# Side-chain changes in a minibinder against an ester cyclase

The starting design was a 69-residue helical minibinder that laid its second and third helices across a largely β-strand surface of the target, an ester cyclase from Actinomycetota.

Target sequence: METTEKEVVHRFYEIINAGSPERLDEICSPDLKGHAGAGTDLAELKSSLASFLAPFPDLTADVRNMVQEDDLVSVWITYTGTQQGDFAGVPASGRKVKFAAWDLLRVRDGKIAEVTQYCDLFTIMSQIGALPTAAPA

Starting binder sequence: MTYEEQFQELRRRVRATPWKKKSHKRLLLVQFGMSIERMRGTDSEDEKEYLLSMFEEMVDTVIELDRRR

In silico complex, binder last:
């Protein structure tokens, strides 16, 4: 790990893997801006992560690739977990999930200042048995 | 327009954008490739709609992020 920016971003996934989204205060700017799945600010980013960690308490991020350009770090992640609670209105199924996610993080003054997150929600819903194939048209 | 045609139009938009950050362009082109392979491989209309909608949102957002720096 050569740069401070990449070190901070690795810490982001370590916090997720520890199941401790409250610890994002340690590495995120209080004025953090969010986009897409990250919500709009730090509070919403924490809430978004908590909304995954509650139904998937064993949620684990496996960082597949991390590329830095200036103050931007792009990350490709494979997440795994087991659905042990309600997710998106779907009751706990006990099924395992494995899905891709893509994050863009801007790091300024050693803190994460901006986060954009996308994940493959369709794959999650398919794997937990919630696809609309059972619904009449 | 078909789903295929809409995906190709979004790819053309990505290629035509005067990118400041190479990583922004790379993200979108990698995502295009993954999404179109899944779109072509599914019979689920809901999955096709999801993939297109997500990719279009990514294109819009990442272009805007690129212009801000």
């Amino acid at each position: 790990m050569e740069t401070t920016e990449k070190e901070v971003v690795h810490r982001f996934y370590e916090i997720i893997n520890a199941g401790s989204p409250e610890r994002l205060d340690e590495i995120c700017s209080p004025d953090l801006k969010g986009h897409a799945g990250a919500g709009t600010d730090l509070a919403e980013l924490k809430s978004s992560l908590a909304s995954f960690l509650a139904p998937f308490p064993d949620l684990t991020a496996d960082v597949r690739n991390m590329v830095q350009e200036d103050d931007l770090v792009s990350v490709w992640i494979t997440y795994t977990g087991t659905q042990q609670g309600d997710f998106a209105g779907v009751p706990a199924s006990g099924r395992k999930v494995k899905f891709a996610a893509w994050d863009l993080l801007r790091v300024r003054d050693g803190k994460i200042a901006e986060v954009t997150q996308y994940c493959d929600l369709f794959t999650i819903m398919s794997q937990i048995g919630a696809l609309p194939t059972a619904a009449p048209a | 327009m078909t789903y295929e045609e809409q995906f190709q139009e979004l790819r053309r938009r990505v290629r035509a954008t005067p990118w400041k950050k190479k990583s922004h362009k790379r993200l979108l082109l990698v995502q295009f490739g993954m999404s179109i392979e899944r779109m072509r491989g599914t019979d689920s209309e809901d999955e096709k709609e999801y993939l297109l909608s997500m990719f279009e949102e990514m294109v819009d957002t990442v272009i805007e992020l690129d212009r801000r720096r």

At one end of the interface, binder residues K21 to H24 met the target's E69, D70 and L72. The middle of both helices covered an aromatic patch formed by target W76, W102 and Y118, while binder R38, E47 and Y50 held the target segment from C119 to T123. All structures were predicted, and every outcome reflects a computed assessment of the interface rather than a measurement. Each design was compared with the incumbent, the best design up to that point.

## 1. R69S

With R69S, predicted binding was much stronger. The binder's C-terminal arginine had made a backbone hydrogen bond to target R106, but it also brought positive charge close to both R106 and R108. Serine only grazed R106, so relief of repulsion probably outweighed the lost bond. This design became the incumbent.

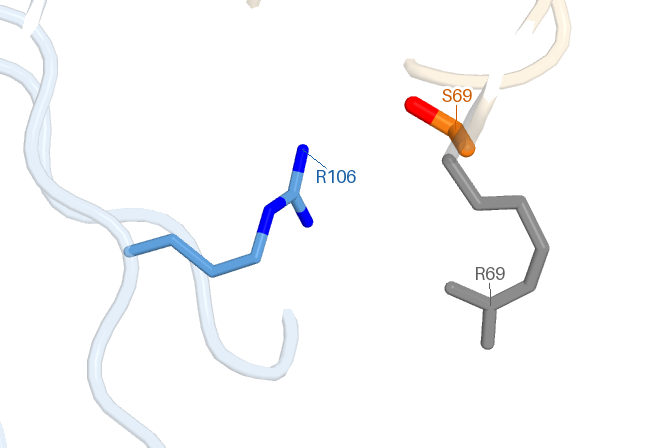
R69S beside target R106, with the old side chain in gray, the new one in orange and the target in blue. Throughout, dashed lines are the polar contacts of just the one model drawn; the discussion ignores those that don't recur across predictions.

## 2. L65E

L65E was predicted to be very harmful. The leucine, late in helix 3, had rested against target H35 and T116, and the glutamate variant could not be placed reliably. A carboxylate may have been costly where a nonpolar side chain had covered the strands.

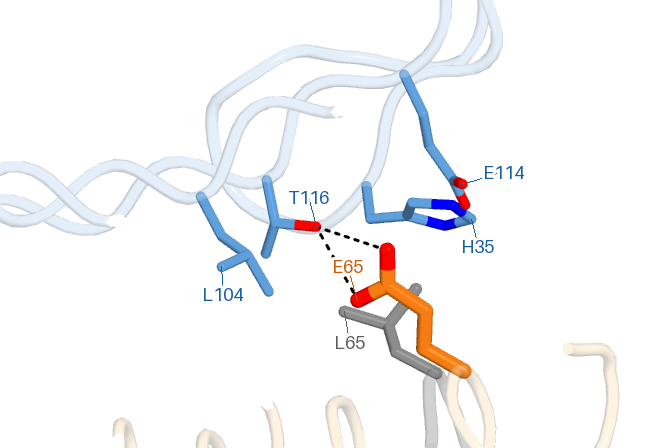
L65E with target H35, L104, E114 and T116.

## 3. K21I, L27R and Y50F

Together, K21I, L27R and Y50F had a strongly negative predicted effect. Isoleucine removed the binder loop's salt bridge to target D70, and arginine put a charge against target W76 and W102. Phenylalanine still touched target F122 but, lacking the hydroxyl, lost the hydrogen bonds to the backbone of C119 and L121. Any of these changes could have contributed.

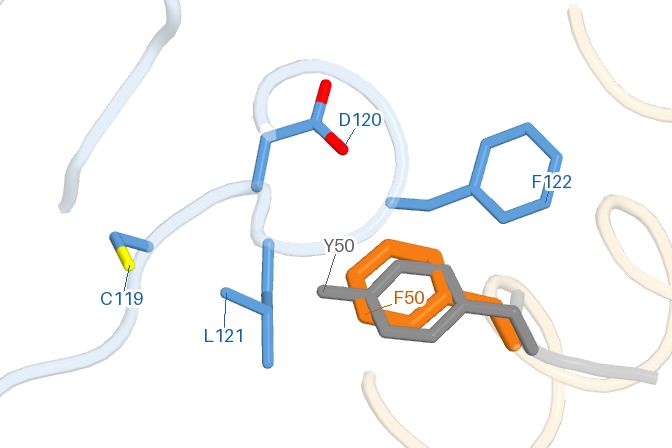
Y50F with target C119, D120, L121 and F122.

## 4. M34Q and E47V

Predicted binding was much weaker after M34Q and E47V. In helix 2, methionine had lain against target W102, which the more polar glutamine scarcely reached. Valine preserved helix 3's contact with target F122, although nearby binder Y50 lost its bond to target C119. The cost could not be assigned to either change alone.

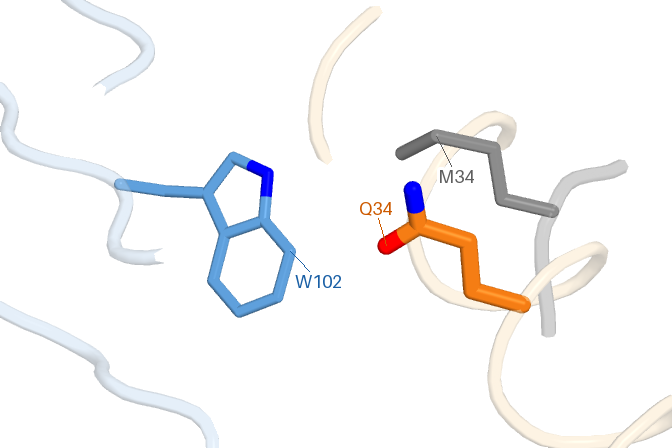
M34Q beside target W102.

## 5. K22F and T61N

The pair K22F and T61N was predicted to be highly harmful. Phenylalanine retained the backbone hydrogen bond to target E69, and asparagine, like threonine, bonded to target Y118. The contacts therefore did not explain the result.

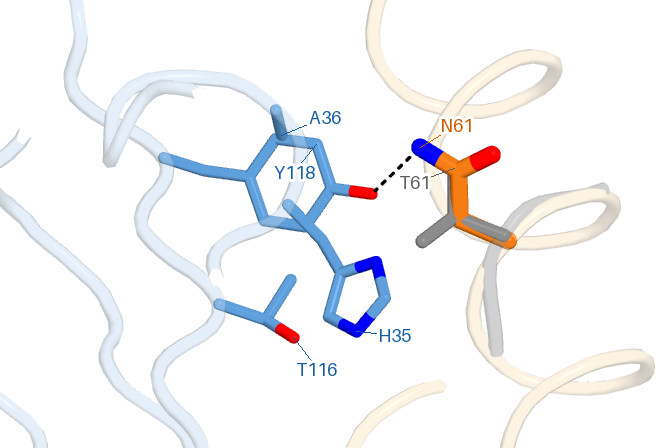
T61N with target H35, A36, T116 and Y118.

## 6. Q31F, Y50L and E57Q

Combining Q31F, Y50L and E57Q made predicted binding far weaker. Binder Q31 had contacted target W102, E57 had contacted target Y118, and Y50 had bonded to the target backbone. Leucine could not supply the tyrosine's bonds, but without a dependable model of the complex, that remained only one possible cause.

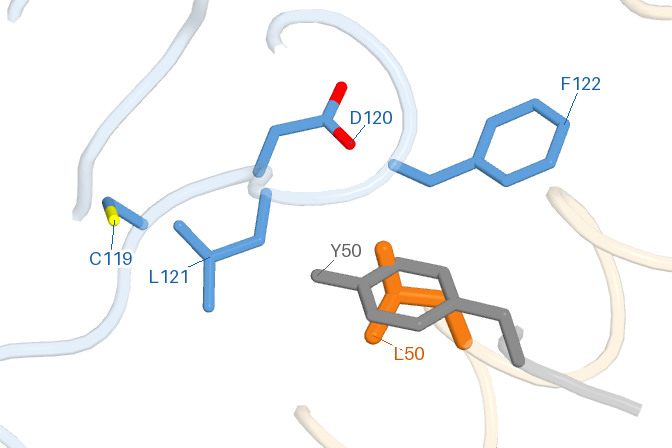
Y50L with the target segment from C119 to F122.

## 7. H24Y, L27I and T61W

The predicted effect of H24Y, L27I and T61W was strongly negative. In the incumbent, H24 met target L72, L27 met target W76 and L104, and T61 bonded to target Y118. The variant's position was uncertain; its larger aromatic side chains may have crowded the strand surface.

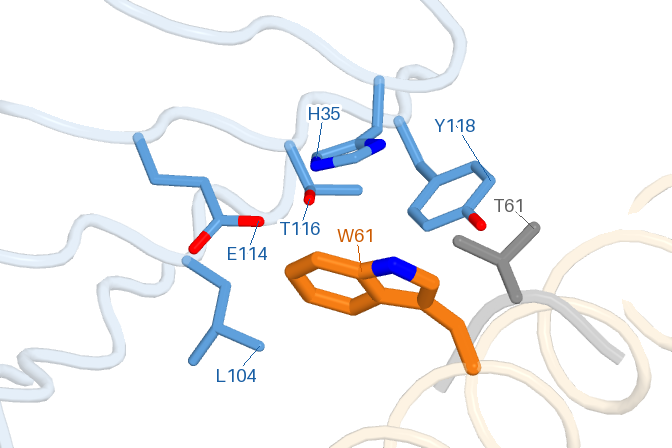
T61W among target H35, L104, E114, T116 and Y118.

## 8. S23I and T61V

The predicted effect of S23I and T61V was strongly positive. Near the start of helix 2, serine had engaged only target E69. Isoleucine gave up the side-chain hydrogen bond, kept the backbone one and spread across target V67, Q68, E69, L72, V73 and S74. Valine lost the bond to target Y118 and made little contact.

Binder K21 also gained contact with target L72, and H24 with L104, while binder L27 drew away from W76 and L104. The new nonpolar packing of I23 was the likelier source of the gain, although neither change was tested alone. Both passed into the new incumbent.

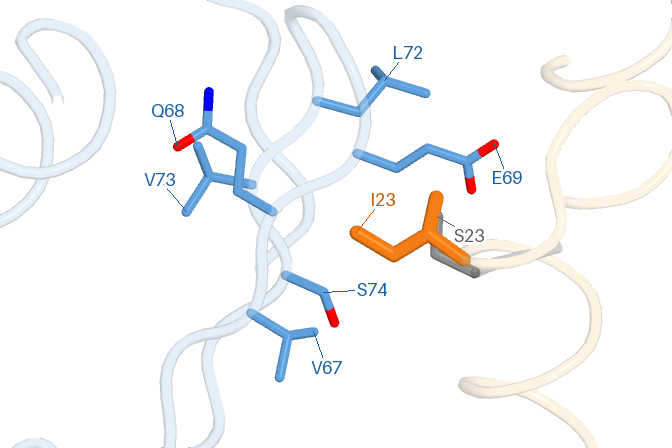
S23I with target V67, Q68, E69, L72, V73 and S74.

## 9. E9A

E9A was predicted to be harmless, leaving binding about the same. Neither residue at this helix 1 position made lasting contact with the target, which probably explained the indifference. The incumbent kept E9.

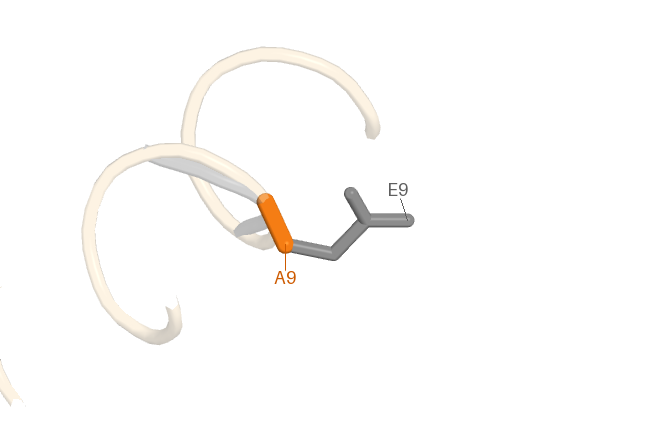
E9A, with no target residue near enough to be drawn.

## 10. K21H, I23Q and Y50R

Predicted binding became much weaker with K21H, I23Q and Y50R. The replaced residues had supplied the salt bridge to target D70, the packing around target V67 and L72, and the bonds to target C119 and L121. No reliable arrangement emerged, perhaps because both ends of the interface were disturbed at once.

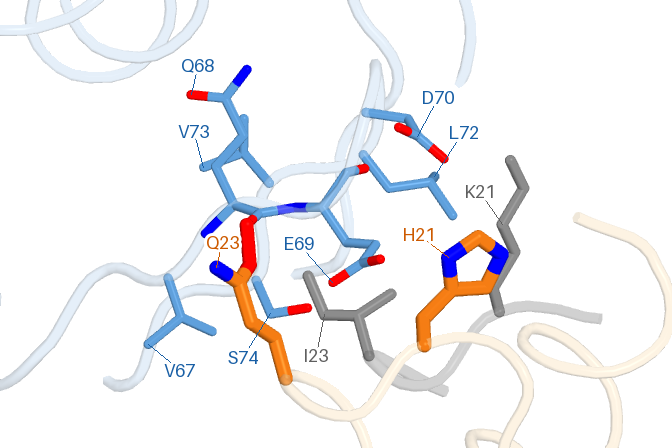
I23Q and K21H with target V67 to D70 and L72 to S74.

## 11. K21T

On its own, K21T was predicted to be very harmful. Lysine had lain along target E69 and L72 and paired with D70, whereas the short, neutral threonine lost the salt bridge and only brushed the others. Binder I23 also lost contact with target L72, V73 and S74, suggesting that the lysine helped seat the start of helix 2.

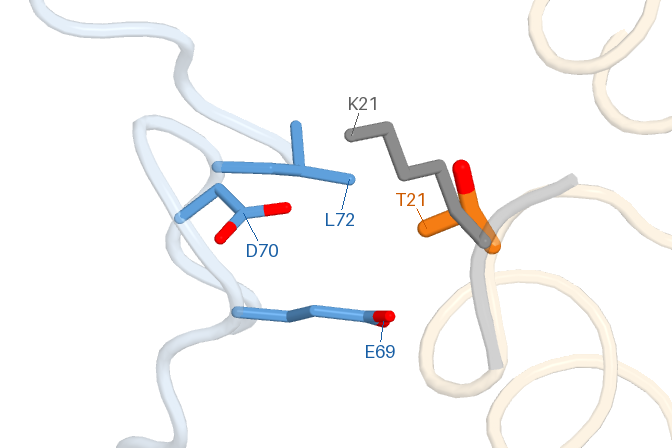
K21T with target E69, D70 and L72.

## 12. I23Y, M34E and D46M

The changes I23Y, M34E and D46M had a large negative predicted effect. Binder I23 had fitted against the target strands and M34 against W76 and W102, while binder D46 was peripheral. The complex could not be modelled with confidence, so excess bulk at position 23 and charge beside the tryptophans were only plausible explanations.

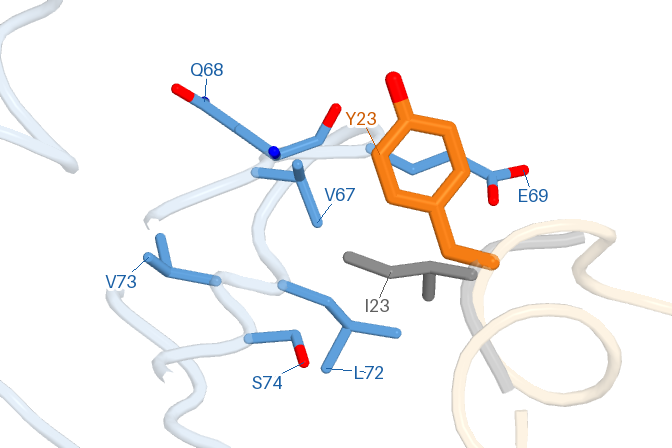
I23Y laid onto the earlier design's pose, with target V67 to E69 and L72 to S74.

## 13. K21R and I23L

K21R with I23L left predicted binding far weaker. Arginine paired with target D71 instead of D70 and approached the like charge of target R106. Leucine kept the backbone bond to target E69 but packed only against V67. Binder H24 gained bonds to target E69, while M34 and M54 lost target W102. Since charge and hydrophobicity were conserved, side-chain shape seemed to matter at one or both positions.

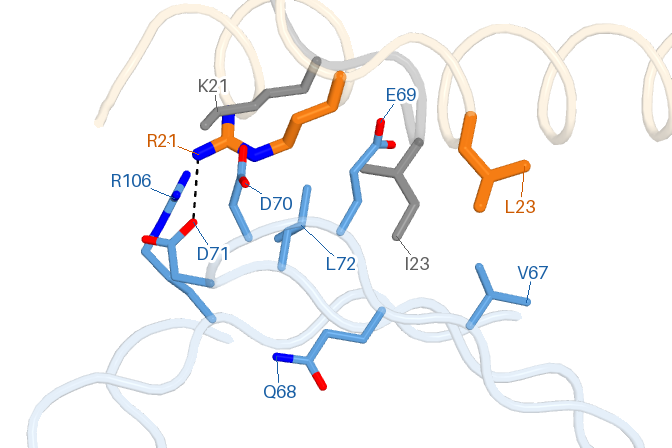
I23L and K21R with target V67, E69, D70, D71, L72 and R106.

## 14. R38Y

The single change R38Y was predicted to be highly harmful. This helix 2 arginine had formed a salt bridge with target D120 and a hydrogen bond with T123. Tyrosine preserved only the latter, which pointed to the charge pair as the important interaction.

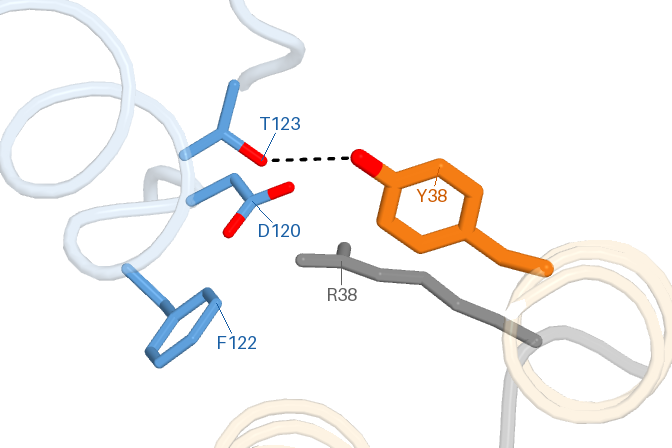
R38Y with target D120, F122 and T123.

## 15. L27A, E57D and V61T

Predicted binding was stronger with L27A, E57D and V61T. Leucine had only skimmed target S74, whereas alanine sat against W76 and W102. The shorter aspartate added hydrogen bonding to the existing contact with target Y118, including through the backbone, and the restored threonine regained its own bond to that tyrosine.

Binder V30 now met target W76, and M58 and V62 met W102, while binder M34 and M54 lost their tryptophan contacts. Smaller side chains may have let the helices settle differently over the aromatic patch, but no change was isolated. All three entered the incumbent.

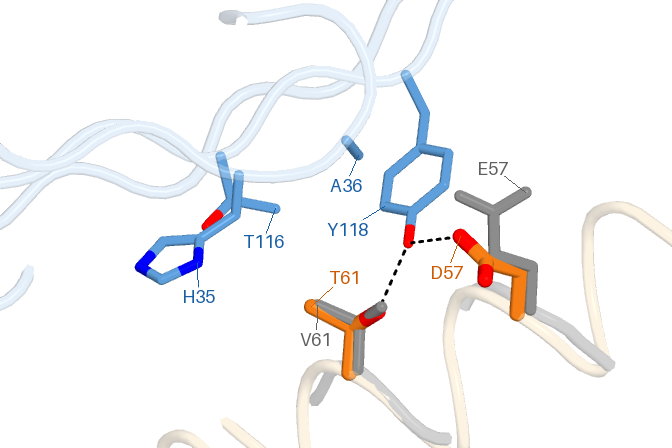
E57D and V61T with target H35, A36, T116 and Y118.

## 16. H24D, V30S and L65Y

For H24D, V30S and L65Y, the predicted effect was strongly negative. Aspartate lost most of histidine's contact with target L72 and L104, and serine let go of target W76. Tyrosine exchanged target H35 for L72, R106 and E114, and binder R68 gained a salt bridge to E114. These additions apparently could not offset the lost packing, which extended to binder K21 and I23.

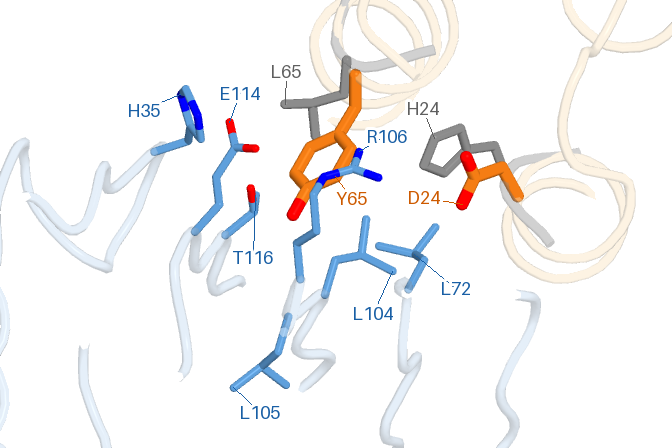
L65Y and H24D with target H35, L72, L104, R106 and E114.

## 17. L28A

L28A left predicted binding essentially unchanged. Shortening this helix 2 leucine removed its contact with target W102, which binder Q31 also lost. Gains elsewhere, including binder R26 against target V67 and binder L65 against target T116, may have compensated. The incumbent was retained.

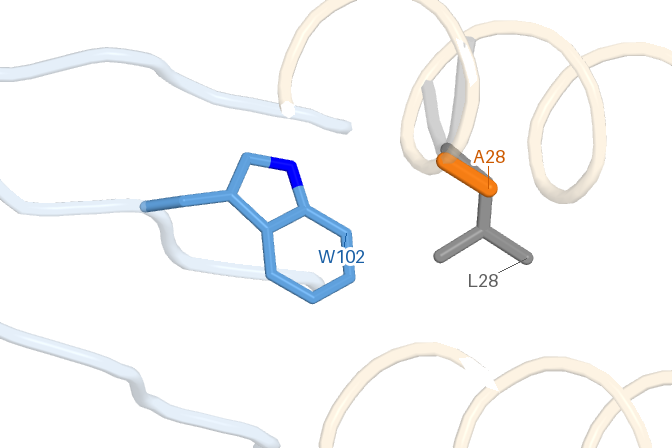
L28A beside target W102.

## The final design

Design 15 was the best overall, with much stronger predicted binding than the start. It carried S23I, L27A, E57D and R69S, position 61 having returned to threonine.

Final binder sequence: MTYEEQFQELRRRVRATPWKKKIHKRALLVQFGMSIERMRGTDSEDEKEYLLSMFEDMVDTVIELDRRS

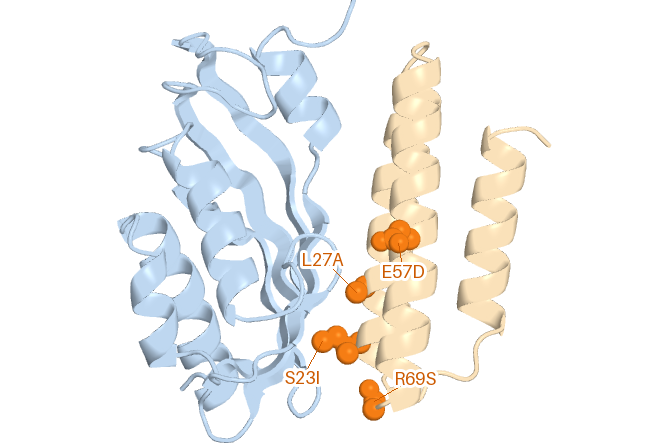
The final complex, with the target in pale blue, the binder in pale orange and side chains that differ from the start as orange spheres.

## What the target wants from a binder

The predictions favored a binder held at both ends by charge pairs, K21 with target D70 and R38 with target D120, each supported by a single-change design. They also favored isoleucine at binder position 23 against the target strands, and tyrosine at 50 bonding to the target backbone, although that evidence came from combined changes. Over the central aromatic patch, the preferred combination was a small A27 against the target's tryptophans, with the short, polar D57 and T61 bonding to target Y118.

Near the binder's C-terminus, the predictions favored leucine over glutamate at 65 and a neutral residue at 69, while positions 9 and 28 tolerated alanine. They argued against placing positive charge near target R106 and R108, giving up either salt bridge, or assuming that similar side chains could stand in for the binder's K21 and I23 pair.